# Fitting a minibinder to the flagellar protein FliS

A single tryptophan sits near the end of FliS, a flagellar protein from Enterococcus. It belongs to a broad, mostly helical binding site, where hydrophobic patches alternate with charged and polar side chains. The binder studied here was a 69-residue minibinder with three helices.

Target sequence: MNYSVYQNNYLANEVMQASPKRLIELLLEGCIKNLKQAALAIDREDVNLAHNKLVRAQDIISELRYSINEEVGGEVAQQFIQLYEYINNQLLLANLKKDKVVVEKIEGMVEELLATWKQLEV

Starting binder sequence: SEEDLTEEEKKGKAYYEFVKDLIKKAKDKGSEALKELEKANLSKEEARKRVKKYIIEKIIKKESEEEEQ

In silico complex, binder last:
């Protein structure tokens, strides 16, 4: 029995039924994982892996940015759009320079976002 | 330029403090600001479908493929 296929089908079904809040949490968690892996890759001088993980983190931030419905959101929604755009620009620059300090700073921001999101209404 | 990067770093401090303030407000009484954001996030069905597909294909399945190598 292929446990990876079984686990993937199980996880996919949970995603299909996930609330909007849970979907945002999953995106934030994925971003953090890729940023941590990028920082480790930078430490190991694995430039290609660092690039791959930073691009994936940027892709996830783009999904978060475009998850915001601008027609419904107020001033805070616009601030989060600007924050996500800032984060992506910083990750682009960090990738060009392989700047672990910026990567870890952004990872910390995303971790605090996730923590806040998890405390929002049960 | 390096001056542009410095300005971006200053913006980063401001946005970092913004996030910390949101955390404090959420702990105290569930910020009205966060409720506005929650209402805006993924309110469109098309966006929810796109994000679900992305998570399944680019996060879950991709990680599984990397673990099996």

All structures and outcomes below were computed, with none measured in an experiment. A script chose the changes and applied each set to the best binder so far, called the reference.

## 1. Ser64Leu

Consider Ser64Leu, which replaced a serine in binder helix 3 that hydrogen-bonded to target Asn8. Relative to the starting design, predicted affinity was essentially unchanged. Leucine lay against target Gln7 and Asn8, perhaps making up in packing for the lost hydrogen bond. The starting design remained the reference.

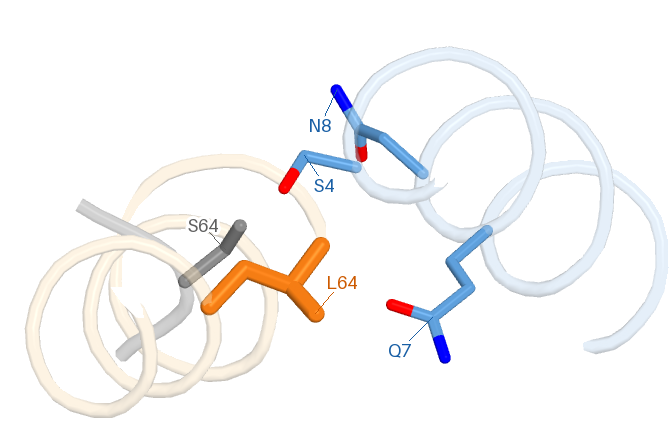
Ser64Leu beside target Ser4, Gln7 and Asn8, with the old side chain in gray, the new one in orange and target residues in blue. In every panel, a dashed line is a polar contact in that particular model; the text goes by what most predictions agree on, which may be fewer bonds.

## 2. Ala33Tyr/Tyr54Gly

Binder Ala33, in helix 2, touched target Val76, while Tyr54, in helix 3, rested on target Leu27, Asp59, Ile60 and Glu63. With Ala33Tyr/Tyr54Gly in place, predicted binding was far weaker than for the reference. The binder could not be placed reliably on the target, so its new contacts were unknown. Losing a well-packed ring, loosening a helix with glycine or crowding position 33 could each have contributed.

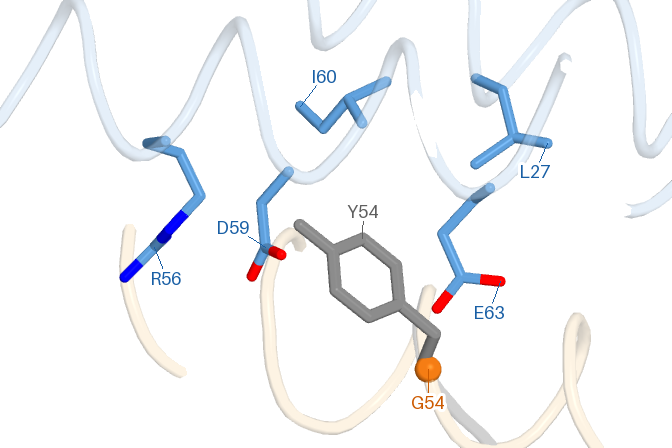
The site of Tyr54Gly, with target Leu27, Arg56, Asp59, Ile60 and Glu63.

## 3. Glu8Gln/Lys20Arg

In binder helix 1, Glu8 lay against target Tyr86 and made a backbone hydrogen bond to it, while Lys20 grazed target Glu112. Against the reference, the Glu8Gln/Lys20Arg variant roughly tied on predicted affinity and was not kept. Gln8 hydrogen-bonded to target Gln90, and Arg20 found no lasting partner. Exchanging one polar contact for another probably left the balance intact.

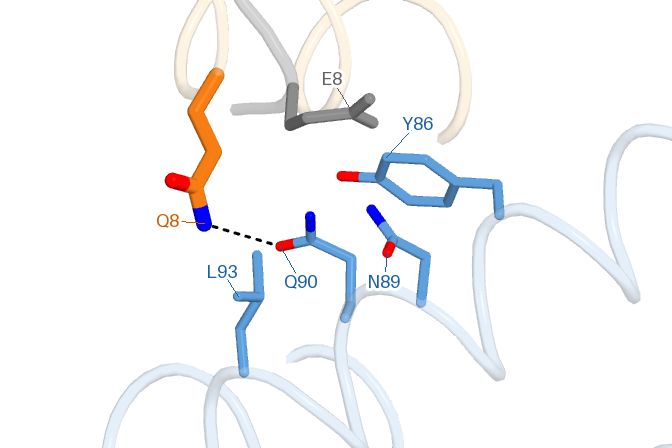
Glu8Gln near target Tyr86, Asn89, Gln90 and Leu93.

## 4. Tyr15Ala/Lys62Trp

Binder Tyr15, in helix 1, leaned on target Gln82, Leu83 and Tyr86. In helix 3, Lys62 sat against target Arg56, bringing like charges together. Owing to Tyr15Ala/Lys62Trp, the modelled complex strengthened greatly, and this design became the reference.

Ala15 still touched target Gln82 and Leu83, and Trp62 covered target Arg56 and Ile60. Tryptophan plausibly removed repulsion while offering a flat face suited to both arginine and isoleucine. Alanine may have let helix 1 settle differently, as binder Phe18 now reached target Val76 and binder Val19 reached target Phe80. Neither change was tested alone, so the credit could not be divided.

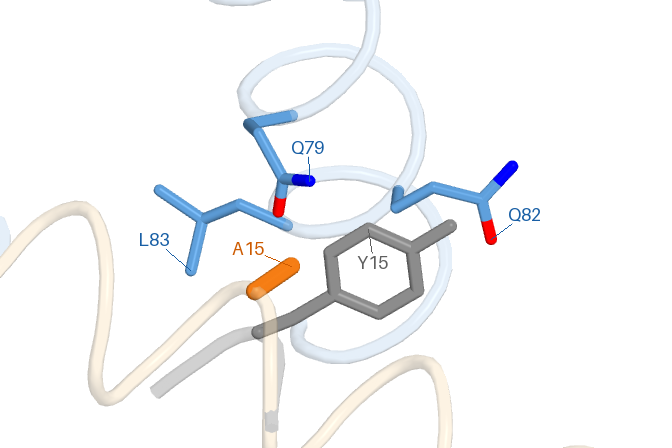
Tyr15Ala near target Gln79, Gln82 and Leu83, with the old binder laid onto the new pose.

## 5. Lys13Asn/Glu63Arg

Binder Lys13, in helix 1, rested on target Tyr86, and binder Glu63, in helix 3, lightly touched target Lys33. For the Lys13Asn/Glu63Arg variant, computed binding was far weaker than that of the reference. Asn13 only brushed target Tyr86 and Lys105. Arg63 reached target Leu11 but put a positive charge beside target Lys33. That repulsion was a likely cost, as was the shorter, less helix-friendly asparagine.

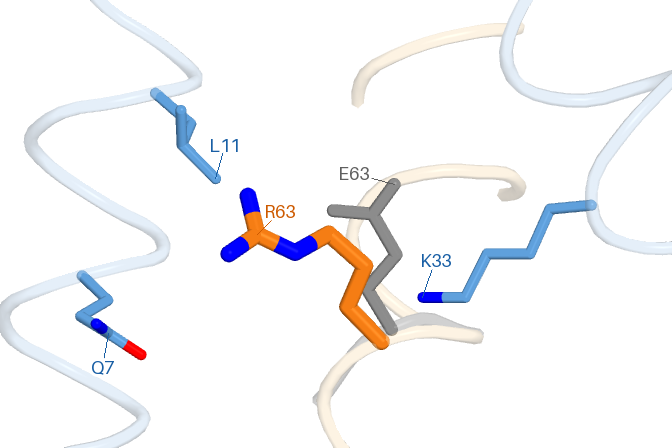
Glu63Arg with target Gln7, Leu11 and Lys33.

## 6. Asn41His/Glu67Gln

Binder Asn41, in the loop after helix 2, touched target Ile24 and Trp117 and hydrogen-bonded to target Ser67. Binder Glu67, in helix 3, skimmed target Asn2 and Gln7. Following Asn41His/Glu67Gln, the binder was predicted to bind less tightly.

His41 contacted target Ile24, Ile68, Phe80 and Trp117 and hydrogen-bonded to target Tyr84, while Gln67 grazed target Ser4. These contacts did not explain the decline, though the larger ring may have fitted awkwardly.

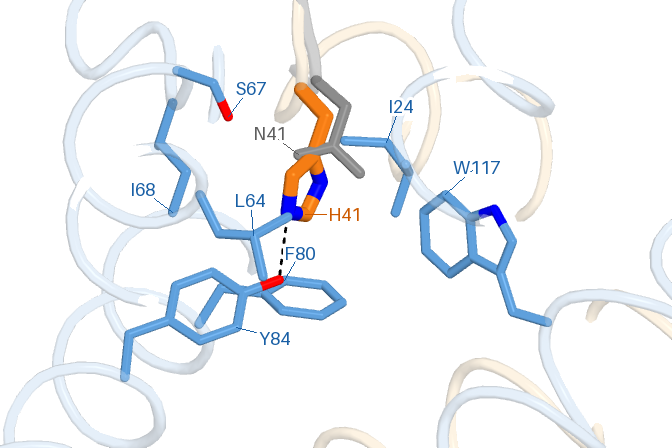
Asn41His among target Ile24, Ser67, Ile68, Phe80, Tyr84 and Trp117.

## 7. Ala15Leu

Consider Ala15Leu, at the helix 1 position where alanine touched target Gln82 and Leu83. Relative to the reference, predicted affinity was neither raised nor lowered, and alanine stayed. Leucine kept those partners and added target Gln79, but binder Tyr16 lost target Leu83 and binder Phe18 lost target Val76. There seemed to be room for leucine, with any gain offset nearby.

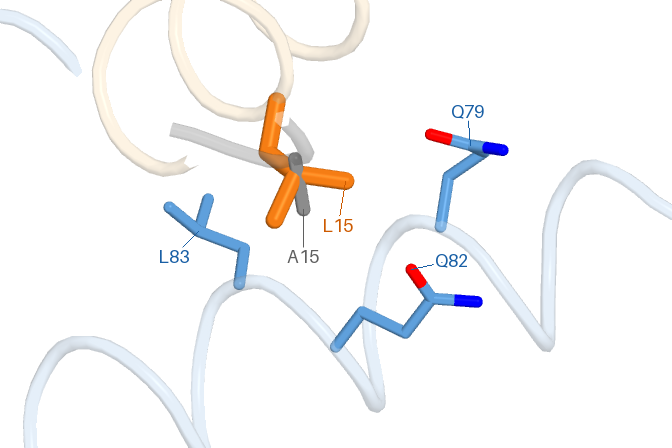
Ala15Leu beside target Gln79, Gln82 and Leu83.

## 8. Lys11His/Val19Trp

In binder helix 1, Lys11 made glancing contact with target Gln82, and Val19 nestled among target Phe80, Leu83 and Met109. With Lys11His/Val19Trp in place, predicted binding was weaker than for the reference. His11 lay against target Gln82, while Trp19 kept target Leu83 and Met109 but lost Phe80. Tryptophan may have been too bulky for this spot, although losing the lysine could also have mattered.

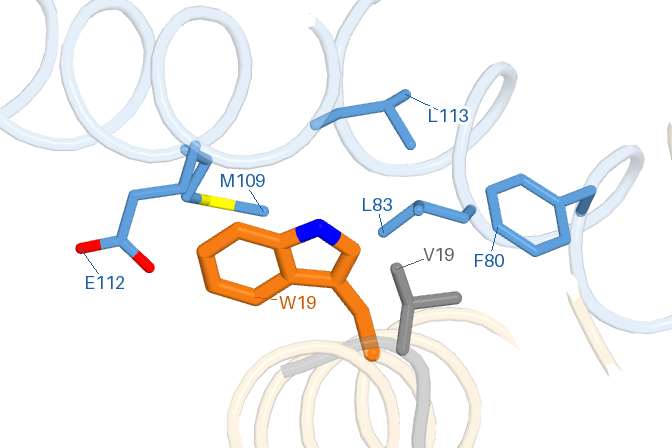
Val19Trp with target Phe80, Leu83, Met109, Glu112 and Leu113.

## 9. Leu42Arg

The binder's loop residue Leu42 touched target Pro20, Leu23, Ile24 and Ser67, sharing a backbone hydrogen bond with the serine. Against the reference, the Leu42Arg variant tied on computed affinity and was set aside. Arginine retained only target Pro20. New contacts from helix 2 to target Val72, Trp117 and Leu120 may have compensated.

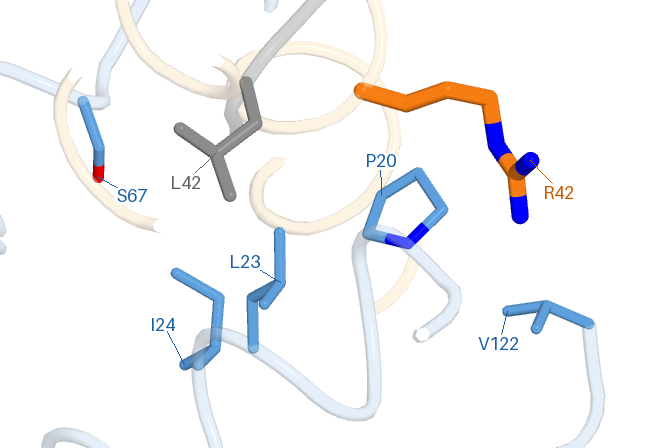
Leu42Arg near target Pro20, Leu23, Ile24 and Ser67.

## 10. Lys11Leu

Binder Lys11, in helix 1, only just reached target Gln82. Owing to Lys11Leu, the modelled complex weakened sharply. Leucine merely brushed target Tyr86, but its neighbors rearranged: binder Ala15 left target Gln82 and Leu83 for Tyr86, and binder Tyr16 lost target Leu83. The lysine's own contacts could not account for so large an effect. It may have helped position helix 1, which would also fit the decline of the design carrying histidine here.

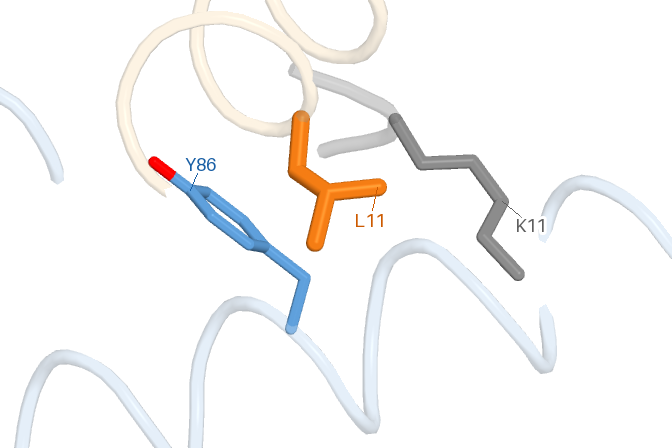
Lys11Leu beside target Tyr86, with the old binder laid onto the new pose.

## 11. Lys35Val

Binder Lys35, in helix 2, grazed target Leu120. For the Lys35Val variant, predicted binding was on par with that of the reference, which was retained. Valine made the same faint contact, suggesting that this position lay too near the edge of the interface for the swap to matter.

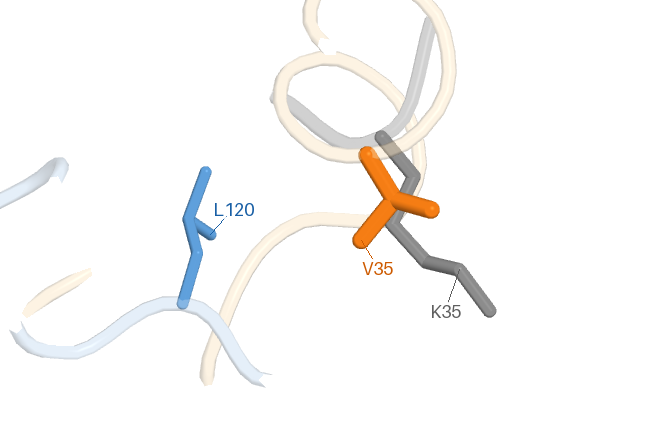
Lys35Val next to target Leu120.

## 12. Ala40Gly/Lys44Glu

Binder Ala40, at the end of helix 2, shared a backbone hydrogen bond with target Asn69, and Lys44, in the adjoining loop, lay against the same residue. Following Ala40Gly/Lys44Glu, the binder was expected to hold the target less tightly.

Gly40 lost the backbone bond and only skimmed target Ile68, Gly73, Val76 and Ala77. Glu44 hydrogen-bonded to target Asn69, but binder Ser43 stopped doing so. Glycine's flexibility may have loosened this turn, though the charge reversal could have contributed.

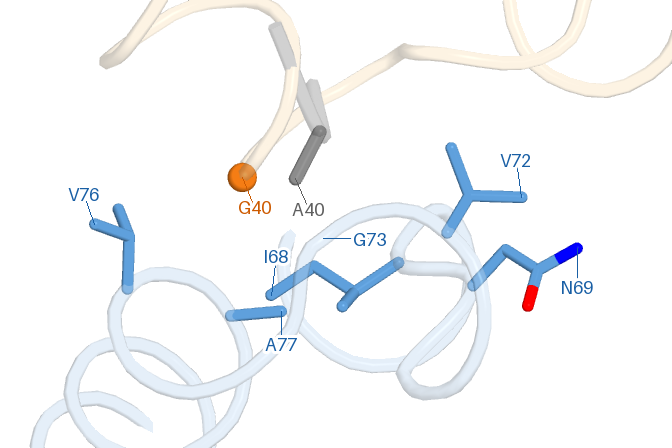
Ala40Gly among target Ile68, Asn69, Val72, Gly73, Val76 and Ala77.

## 13. Tyr16Phe

Consider Tyr16Phe, which removed the hydroxyl from a helix 1 ring touching target Leu83, Tyr86, Lys105 and Met109. Predicted affinity was raised, and this design became the reference.

Phe16 sat against target Leu83, Met109 and Glu112. Elsewhere, binder Glu9, Lys24 and Ile59 picked up target Tyr86, Thr116 and Leu27, respectively. A hydroxyl must shed water to be buried, so the plain ring probably suited the leucine and methionine surface better.

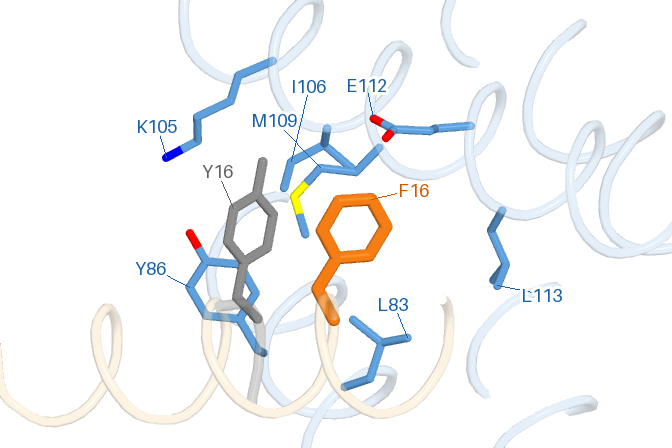
Tyr16Phe with target Leu83, Tyr86, Lys105, Met109 and Glu112.

## 14. Phe16Tyr/Lys29Tyr

Binder Phe16 contacted target Leu83, Met109 and Glu112, whereas Lys29, in the loop after helix 1, had no consistent target partner. With Phe16Tyr/Lys29Tyr in place, computed binding was weaker than for the reference. Tyr16 hydrogen-bonded to target Glu112, and Tyr29 made no lasting contact. Taken with the previous design, this suggested that even a hydrogen bond did not repay the cost of the hydroxyl.

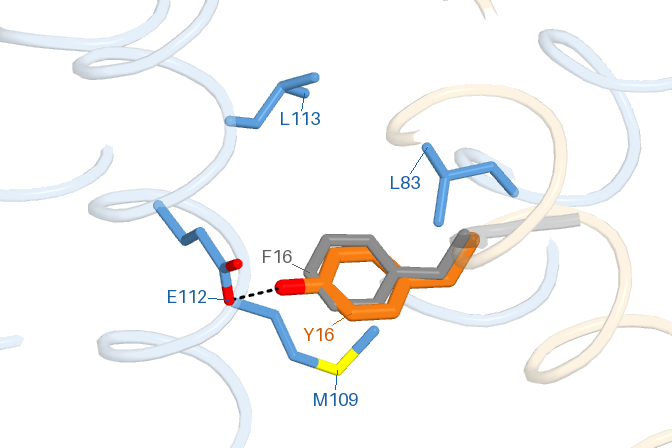
Phe16Tyr beside target Leu83, Met109, Glu112 and Leu113.

## 15. Ile23His/Asn41Leu

Binder Ile23, in helix 1, lay on target Thr116, Trp117 and Leu120, and the loop's Asn41 touched target Ile24, Phe80 and Trp117. Against the reference, the Ile23His/Asn41Leu variant lost heavily on predicted affinity.

His23 moved to target Glu112 and Ala115 and hydrogen-bonded to target Thr116, leaving the tryptophan behind. Leu41 exchanged target Phe80 for Ile68. A polar ring was probably a poor substitute for isoleucine, but both designs that replaced Asn41 declined, so either change could have been responsible.

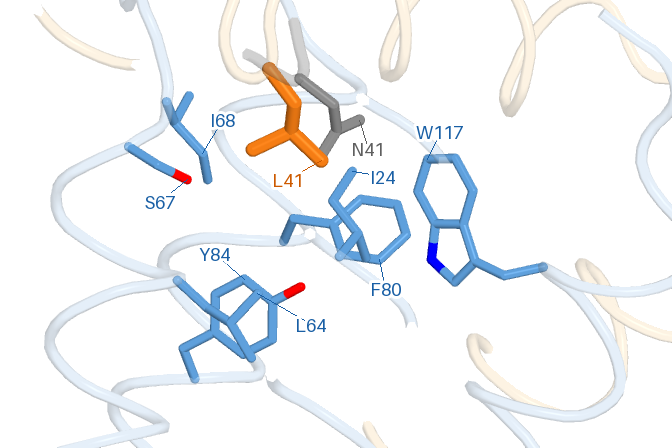
Asn41Leu among target Ile24, Ser67, Ile68, Phe80 and Trp117.

## 16. Tyr54Lys/Ile56Tyr

In binder helix 3, Tyr54 covered target Leu27, Asp59, Ile60 and Glu63, hydrogen-bonding to the aspartate. Binder Ile56 fitted against target Ala12, Val15 and Met16. Owing to Tyr54Lys/Ile56Tyr, the predicted complex weakened. Lys54 formed a salt bridge with target Asp59 but gave up Leu27 and Ile60, and Tyr56 kept only target Ala12. The new charge pairing apparently could not replace the lost hydrophobic packing.

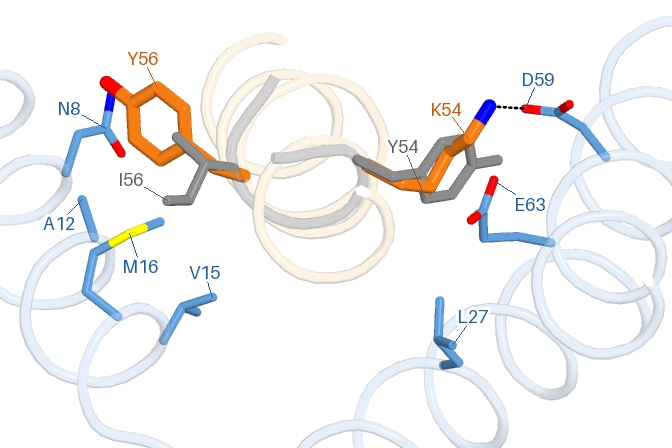
Tyr54Lys/Ile56Tyr with target Ala12, Val15, Met16, Leu27, Asp59 and Glu63.

## 17. Val19Gly/Leu34Val

Binder Val19, in helix 1, rested on target Gln79, Phe80 and Leu83, while Leu34, in helix 2, had no stable target contact. For the Val19Gly/Leu34Val variant, modelled binding was far weaker than that of the reference. Gly19 scarcely reached target Phe80, and Val34 found no partner. Glycine probably left a gap and destabilized its helix, though valine might also have disturbed the binder's fold.

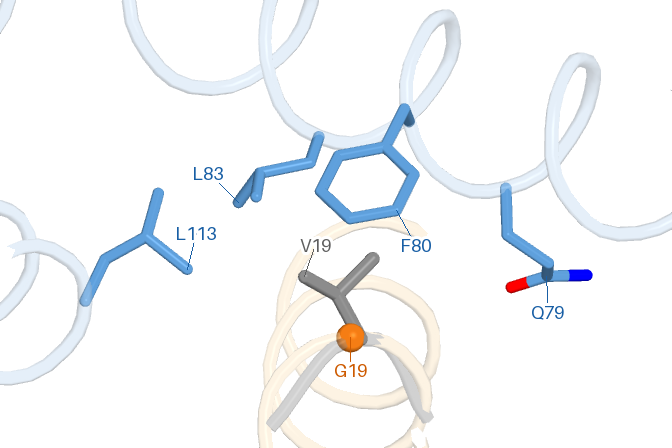
Val19Gly near target Gln79, Phe80, Leu83 and Leu113.

## The final design

The best binder was design 13, which carried Tyr15Ala/Tyr16Phe/Lys62Trp. It was predicted to bind far more strongly than the starting design, and its interface was modelled with confidence.

Final binder sequence: SEEDLTEEEKKGKAAFEFVKDLIKKAKDKGSEALKELEKANLSKEEARKRVKKYIIEKIIKWESEEEEQ

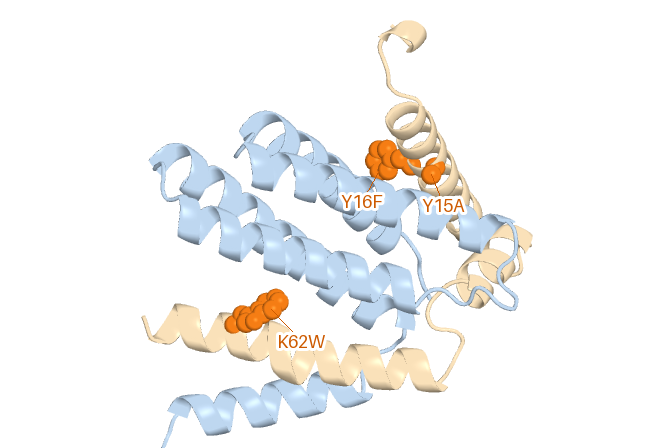
The whole final complex, with the target in pale blue, the binder in pale orange and the side chains changed by Tyr15Ala/Tyr16Phe/Lys62Trp as orange spheres.

## What FliS wants from a binder

Along binder helix 1, the predictions favored a closely fitted hydrophobic face: alanine or leucine at 15, phenylalanine at 16 against target Leu83 and Met109, valine at 19 against target Phe80, and isoleucine at 23 against target Trp117. They also favored keeping binder Lys11, despite its modest contacts, and binder Ala40 and Asn41 at the turn after helix 2.

Along helix 3, they favored Tyr54 over target Leu27 and Ile60, Ile56 against target Val15 and Met16, and tryptophan at 62 beside target Arg56. Binder positions 35, 42 and 64 each tolerated the one substitution tried.

The predictions argued against glycine at binder positions 19, 40 and 54, bulky rings at 19 and 56, a hydroxyl on the ring at 16, and positive charge beside target Lys33 or Arg56. Most of these preferences were inferred from paired changes. The most direct evidence supported phenylalanine over tyrosine at binder position 16 and lysine over leucine at position 11.